# Mutating an antibody Fv against a DUF721 protein

The target is a DUF721 domain-containing protein from Candidatus Curtissbacteria.

Target sequence: MFRPVGSLIGNLHLRSKSQDVILALQVKRIAQEQIAKTVRDLPQEAIAQIKVKSFSNGQLTILAPTLISLELKMRSEGLKDQINRAFGEEIIKKIVFRVK

Starting heavy chain (HC) and light chain (LC), each numbered sequentially: VH: QVQLQESGPGLVKPSETLSLTCTVSGGLIGIAIVLWGWIRQPPGKGLEWIGSIDYSGRTSYNPSLKSRVTISVDTSKNQFSLKMNSMTAADTAVYYCARERLYKPDPNSEISEPYIRYWGQGTLVTVSS VL: QSALTQPPSVSGAPGQRVAISCTGSSANIGAGNAVHWYQQLPRTAPKLLIYGNNKRASGVPDRFSGSQSGTSASLVITGLQPEDEADYFCQSYDDSLQAEVFGTGTKVTVL

In silico complex, binder last:
């Protein structure tokens, strides 16, 4: 994106979809960090199969193989709380686990 | 829980620059849907928005104050700051820092609008010789 | 001059209903920009009461309600309580000024 020097550089724009995209990336990064902490008792190769697929409208979607998904689902309220605490508000309203 | 705490001098001489810092605890400062604002309230009077800054350092300022206001953010310290040049007695007020949230009326809307979710306790700044 | 105008004061006895108007323009409320409301108890910082025209902030009793129509908005307090005695401010975004604007403020007195 090209912008004139000294014009709109650094100006806040309230009518933009870019904020939702950046938030989704931030949530996915923090979620990956918190998942790794939550399941550090699992083998490294199991942790490596966990993917944070998406975040939209308060819903975080996590992909993992069946047994890993069941383990994460059992820990899901703790995981949600840890992610939200990192943000300082309820960003995650629901975690959905899907088998990959 | 997110908490905001203003710090800075309570007394400023006329024509000098006010410098205030807001320290944020209980949450990350660099969140895309959050703005960090400064609002002031002269004693016994209403609220006036000074300006806001987003996660990327983009600012918006009240047009009546824009020429003498600078807001900045320091993500490494979880702080944001206000500088206001050329202070006069009319600038005597309680200054609040604030965490603003972007409201979307429709999840698919490209429109978002700020509201203030958390206020600091406020700090009185008196401009007097 | 404020872009949003409120009555300077309203009053009611405990248990009564009071309404506070917030009158804007086509540049703010009339542009479809949401209205937010703040309560400021004496000698304290404001706190969020209503956001997005009609959504109550966490912990706000359901006797507080908000609405918006045309270029104006309203905050209604039913079952008025002594602790509701405070200043109330509306807020919206003004597209013309590209600024957040607050209402002139309304003092609610409980008789």
């Amino acid at each position: 994106m090209f912008r004139p020097v000294g014009s709109l550089i650094g100006n806040l724009h309230l009518r933009s979809k870019s904020q939702d995209v950046i938030l989704a990336l931030q949530v996915k990064r923090i979620a990956q960090e918190q998942i790794a902490k939550t399941v550090r008792d699992l083998p490294q190769e199991a942790i490596a199969q966990i993917k944070v697929k998406s975040f939209s409208n308060g819903q975080l979607t996590i992909l993992a193989p069946t047994l890993i998904s069941l383990e994460l689902k059992m820990r899901s309220e703790g995981l949600k709380d840890q992610i939200n605490r990192a943000f300082g508000e309820e960003i995650i309203k629901k975690i959905v686990f899907r088998v990959k | 829980q997110v908490q905001l705490q203003e710090s800075g001098p309570g007394l400023v001489k006329p024509s000098e620059t006010l410098s205030l810092t807001c320290t944020v605890s209980g949450g990350l400062i660099g969140i895309a849907i959050v703005l960090w604002g400064w609002i002031r309230q002269p004693p016994g009077k209403g609220l006036e928005w000074i300006g806001s800054i987003d996660y990327s350092g983009r600012t918006s300022y009240n047009p009546s104050l824009k020429s003498r206001v600078t807001i900045s953010v320091d993500t490494s310290k979880n702080q944001f700051s206000l500088k206001m040049n050329s202070m006069t007695a009319a600038d005597t007020a309680v200054y609040y820092c604030a965490r603003e949230r972007l409201y979307k009326p429709d999840p698919n809307s490209e429109i978002s609008e700020p509201y203030i979710r958390y206020w600091g306790q406020g700090t009185l700044v008196t401009v007097s010789s | 001059q404020s872009a949003l105008t409120q009555p300077p004061s309203v009053s009611g006895a405990p248990g009564q209903r009071v309404a506070i108007s917030c009158t804007g323009s086509s540049a703010n409320i009339g542009a479809g920009n949401a209205v937010h409301w703040y309560q400021q108890l004496p000698r304290t910082a404001p706190k969020l009461l209503i956001y997005g025209n009609n959504k109550r902030a966490s912990g706000v009793p359901d006797r507080f309600s908000g609405s918006q129509s045309g270029t104006s908005a309203s905050l209604v307090i039913t079952g008025l309580q002594p602790e509701d005695e405070a200043d109330y401010f509306c807020q919206s975004y003004d597209d013309s000024l590209q600024a957040e604007v607050f209402g002139t403020g309304t003092k609610v007195t409980v008789l």

None of these binders has been made or tested, so every structure and binding effect described here is a prediction.

## The CDR3 loops and the target segment around L14

The first variant is HC R58S/S112G. HC R58 only grazes target L12, while HC S112, in CDR-H3, lies lightly against target L14 and Q19. The calculation finds little difference, and the starting design remains the template for further mutations. Both new residues stay in marginal contact, so there seems to have been little to lose. A new salt bridge between LC D95 and target R3 brings no net gain.

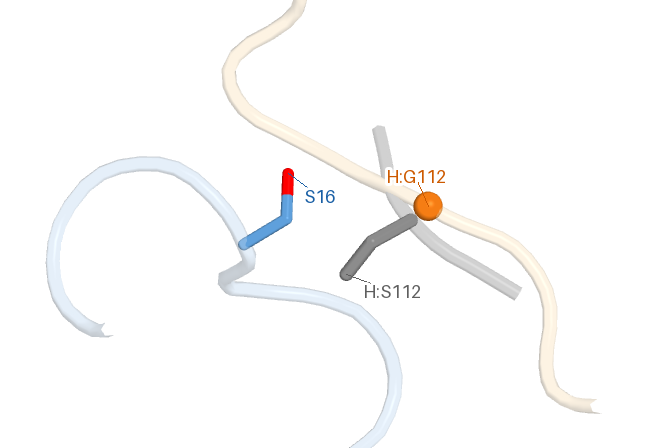
HC S112G near target S16, with the old binder laid onto the new pose, the old side chain gray, the new residue orange and the target blue. These views use one predicted model apiece and draw its polar contacts as dashes; the text follows the consensus of the predictions, so the two can differ.

Next comes HC N108R/E110Q, both in CDR-H3. HC N108 brushes target K17, and HC E110 skims target residues L14 to K17. The pair is predicted to be harmless, and the template is unchanged. HC R108 finds no lasting partner. HC Q110 forms a backbone-to-backbone hydrogen bond with target R15, an interaction that does not use the new side chain.

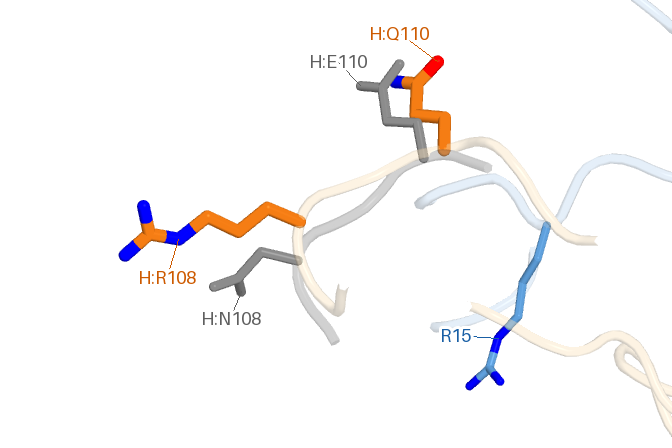
HC N108R/E110Q beside target R15, with the old binder overlaid on the new pose.

HC S112T is then paired with LC D95V. The serine sits loosely by target L14 and Q19, and the CDR-L3 aspartate has no stable target contact. This variant is predicted to bind more tightly and becomes the template. HC T112 hydrogen-bonds to the target L14 backbone through both its backbone and side chain, packs against S16 and Q19, and also hydrogen-bonds to Q19. Threonine keeps the hydroxyl and adds a methyl group that may fill space and steady the loop. LC V95 remains unengaged, making threonine the likelier contributor, although the two are not tested separately.

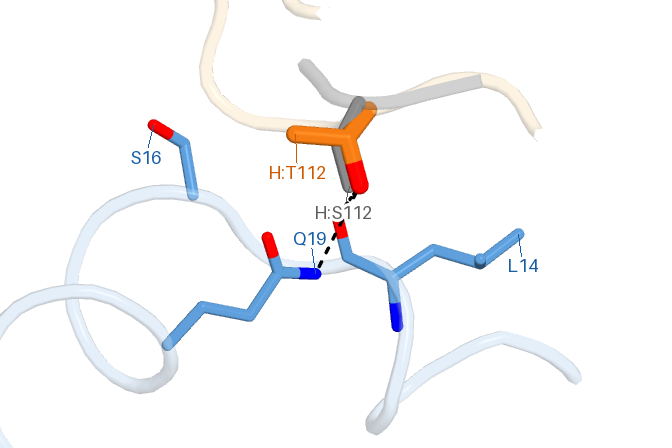
HC S112T with target L14, S16 and Q19, the old binder superimposed on the new pose.

## Aromatic residues and loop margins

In HC G27P/Y55D, the CDR-H1 glycine being replaced skirts target R85 to G88, and the CDR-H2 tyrosine rests on target I22. The calculation strongly disfavors the pair, which is dropped. No reliable binding pose emerges, so new contacts cannot be read. Proline may strain the loop, and aspartate would put a charge where a ring covered a hydrophobic side chain.

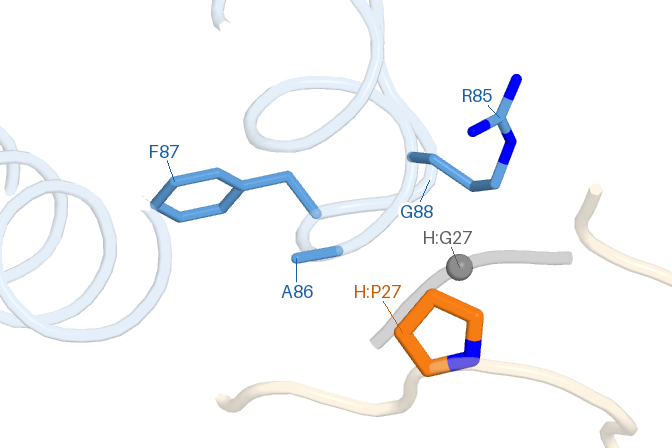
HC G27P with target R85, A86, F87 and G88.

Another variant combines HC Y118F with LC N33L. The tyrosine just reaches target G88, and the CDR-L1 asparagine holds no steady contact. It ranks about level with the template and is not adopted. HC F118 still grazes G88, suggesting that the hydroxyl is dispensable, and LC L33 brushes target R3. New contacts from HC I111 to target I9 and from LC Q98 to target G10 yield no overall advantage.

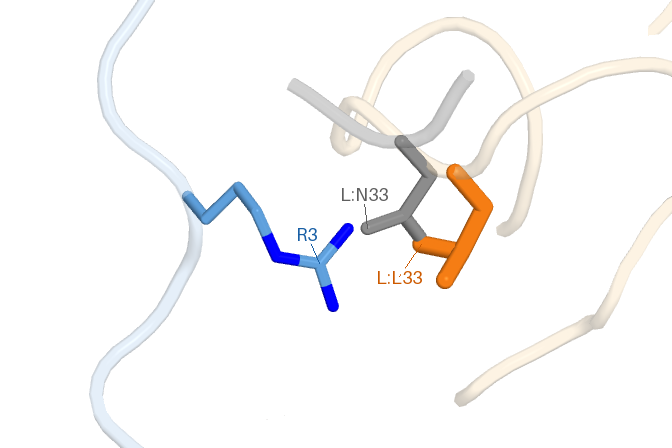
LC N33L near target R3.

HC I111L arrives with LC Y93F. The isoleucine lightly touches target R3 and L14 to S16, while the tyrosine hydrogen-bonds to target N11 and leans on L14. The predicted effect is neutral, so the template stands. HC L111 now packs against target L14 and LC F93 against H13, but the N11 bond and the backbone pairing of HC T112 with target L14 disappear. Gains and losses plausibly cancel.

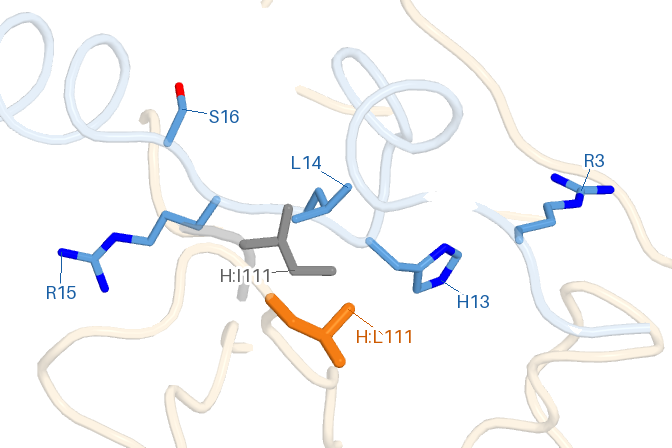
HC I111L among target R3, H13, L14, R15 and S16.

## CDR-H3 between target S16 and E89

HC P114M/R117Y replaces a proline at the edge of target L14 and an arginine that forms a salt bridge with target E89. Binding is predicted to be weaker, and the pair is set aside. HC Y117 packs against E89 and hydrogen-bonds to it, but cannot balance its charge. HC M114 only brushes target H13. Losing the proline may also loosen the loop: HC T112 switches its backbone partner from target L14 to H13, and HC E110 loses its backbone bond to target S16.

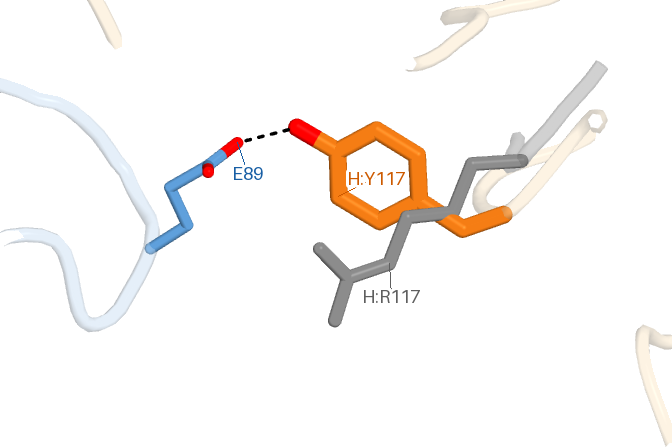
HC R117Y next to target E89.

With HC Y55L/R101H, the residues changed are the tyrosine on target I22 and another arginine paired with target E89. The variant ranks far worse and is discarded, with no pose dependable enough to interpret. Histidine is shorter than arginine and mostly uncharged, so it probably suits E89 poorly. Leucine may also be an inadequate substitute for the broad tyrosine ring.

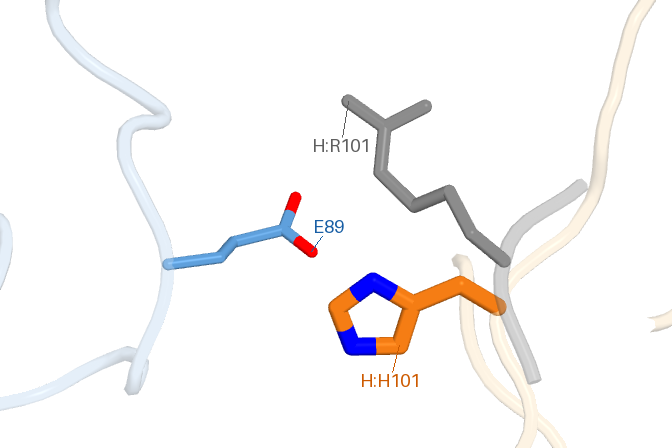
HC R101H and target E89.

HC L102P/E110G alters a leucine packed against target Q19 and a glutamate whose backbone pairs with that of target S16. The predicted effect is negative, and the template is kept. HC P102 makes no lasting contact, while HC G110 and T112 pair with target R15 and H13, each one residue earlier than before. Lost packing and a more flexible loop could both contribute. Glutamine was tolerated at HC 110 on the starting template, so the missing charge is a less likely cause.

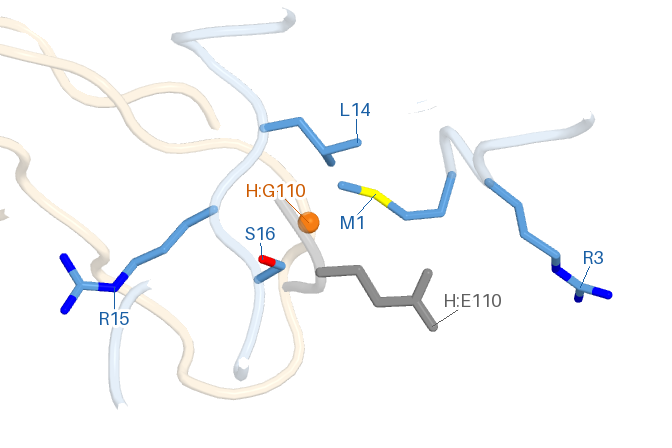
HC E110G with target M1, R3, L14, R15 and S16.

In HC G26Q/R101N, the glycine lies at the fringe of target R85 and G88, and the arginine is again the salt-bridge partner of target E89. The calculation disfavors this variant, so it is not retained. HC Q26 stays peripheral, and HC N101 offers E89 only a neutral hydrogen bond. Packing on target I22 and L23 also suffers, and new contacts, including a salt bridge from HC E110 to target R15, do not compensate. Both substitutions at HC 101 are consistent with a preference for arginine.

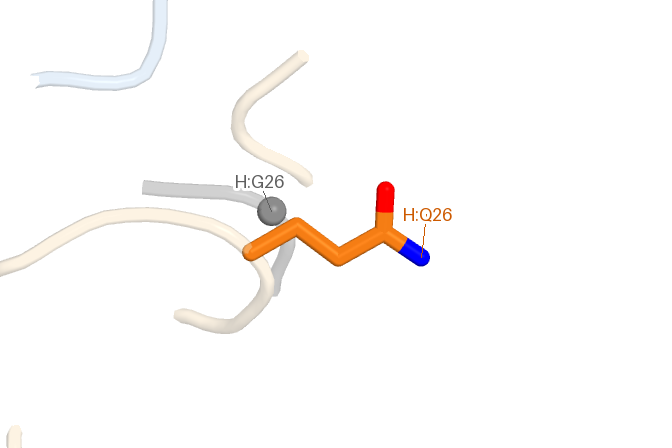
HC G26Q, with no target residue near enough to be drawn.

## CDR-H1, CDR-H2 and the target helices

HC I31L/Y118L changes an isoleucine resting on target F87 and the tyrosine near target G88. It is predicted to be harmful and is left behind. HC L31 actually reaches further, touching target L23, F87 and I91, but HC L28 loses its backbone hydrogen bond to target A86, and HC L118 has no stable contact. The different branching at HC 31 may displace the loop, or HC 118 may need the ring that phenylalanine preserved.

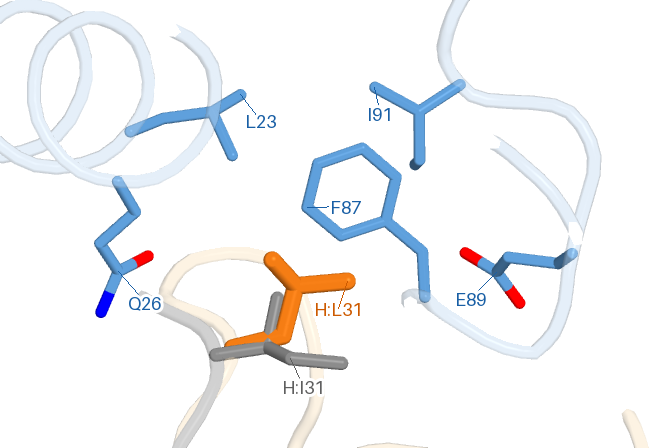
HC I31L among target L23, Q26, F87, E89 and I91.

Two glycines are replaced in HC G30L/G57R. HC G30 hydrogen-bonds through its backbone to target Q26, and HC G57 has no persistent target contact. The calculation favors the pair, making it the new template. HC L30 keeps the same bond, HC R57 stays unengaged, and HC S60 gains a hydrogen bond to target H13. The new side chains' contacts do not explain the result, though removing glycines might stiffen the loops.

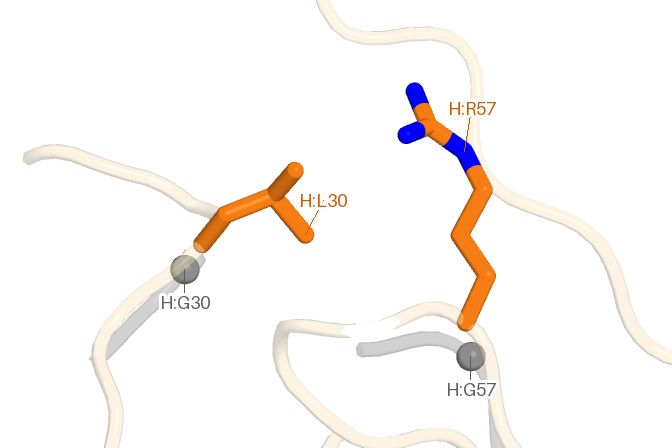
HC G30L/G57R, with no target residue close enough to show.

HC W36L/R58I swaps a tryptophan with no steady hold on the target and an arginine that now lies against target L12. This variant ranks better and takes over as the template. HC L36 does not engage the target, and HC I58 only skims N11 to H13. The gains appear elsewhere: HC L28 adds packing and a backbone hydrogen bond with target F87, and HC I33 reaches target I91. An indirect reseating of CDR-H1 is plausible, but cannot be assigned to either mutation.

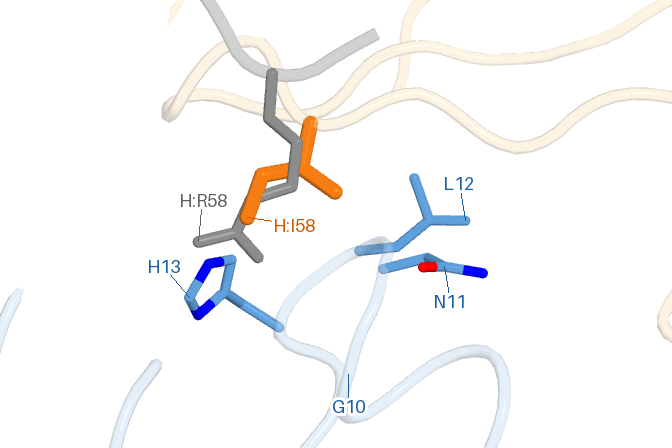
HC R58I beside target G10, N11, L12 and H13.

HC I31M/T112S changes the isoleucine on target F87 and the threonine that engages target L14, S16 and Q19. It is predicted to bind much more weakly and is rejected. HC S112 retains only the hydrogen bond to Q19. HC M31 spreads over target F87, E89 and I91, while HC L28 lets go of target I30. This supports a role for threonine's methyl group, although methionine may share the blame by disturbing CDR-H1.

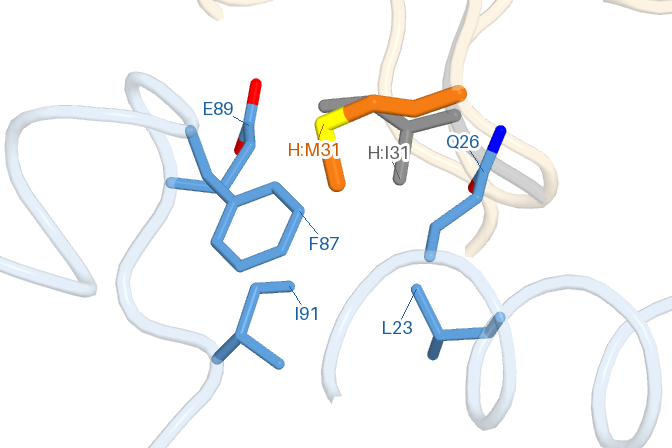
HC I31M with target L23, Q26, F87, E89 and I91.

In HC L28F/K104N, the leucine packs against target I30 and F87 and makes backbone bonds to A86 and F87, while the lysine forms a salt bridge with target D20. The variant ranks worse, leaving the template in place. HC F28 still packs but loses the F87 backbone bond, and HC N104 lies against target R15 instead of pairing with D20. The pose shifts, and CDR-H3 loses backbone bonds to target L14 and S16. Either the added bulk or the missing charge could be responsible.

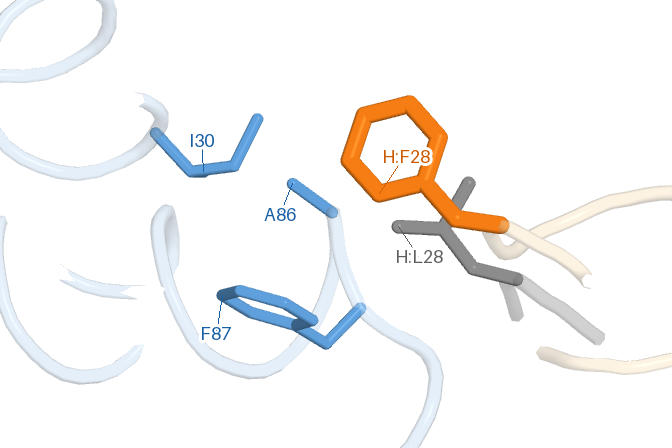
HC L28F against target I30, A86 and F87.

HC I33M/R117K replaces an isoleucine packed against target L23 and I91 and an arginine salt-bridged to target E89. The predicted effect is negative, and neither mutation is kept. HC M33 turns to target Q19, while HC T112 loses its contacts with that residue. HC K117 preserves the salt bridge. Methionine may be abandoning a hydrophobic patch to compete for Q19, although lysine could also be a poorer fit than arginine.

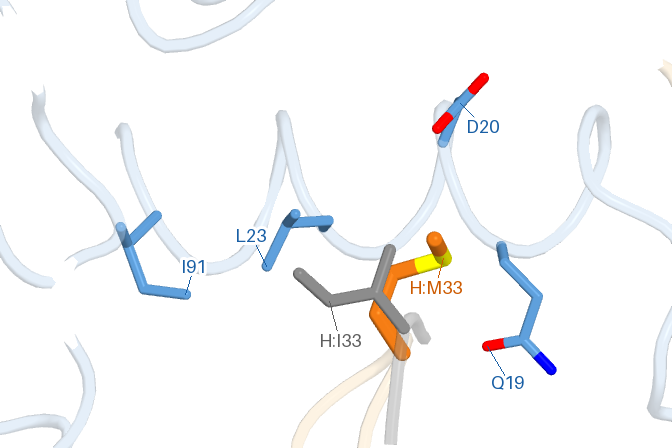
HC I33M near target Q19, D20, L23 and I91.

## The interface as a whole

The best design carries HC G30L/W36L/G57R/R58I/S112T and LC D95V. It ranks far better than the start, and its interface is predicted with confidence.

Final sequence: VH: QVQLQESGPGLVKPSETLSLTCTVSGGLILIAIVLLGWIRQPPGKGLEWIGSIDYSRITSYNPSLKSRVTISVDTSKNQFSLKMNSMTAADTAVYYCARERLYKPDPNSEITEPYIRYWGQGTLVTVSS VL: QSALTQPPSVSGAPGQRVAISCTGSSANIGAGNAVHWYQQLPRTAPKLLIYGNNKRASGVPDRFSGSQSGTSASLVITGLQPEDEADYFCQSYDVSLQAEVFGTGTKVTVL

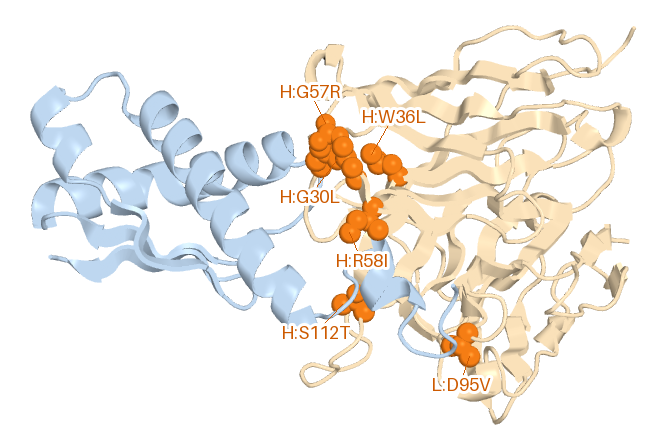
The final complex, with the target pale blue, the binder pale orange and side chains that differ from the start as orange spheres.

The predictions favor a binder that covers the target's hydrophobic residues I22, L23, I30, F87 and I91 with aliphatic side chains at HC L28, I31, A32 and I33 and an aromatic ring at HC Y55. They favor positive charge opposite the target's acids, with HC R99, R101 and R117 around E89 and HC K104 at D20. Beside target L14, S16 and Q19, they prefer threonine at HC 112, which can both pack and hydrogen-bond, in a loop that pairs with the target backbone.

Because the mutations come in pairs, these individual preferences are inferences. With that caution, the calculations argue against neutralizing the basic residues, replacing HC Y55, enlarging HC L28, or putting proline at HC 27 or 102. They also discourage trading the CDR-H1 isoleucines for methionine, or HC I31 for leucine, even when the replacement touches more of the target.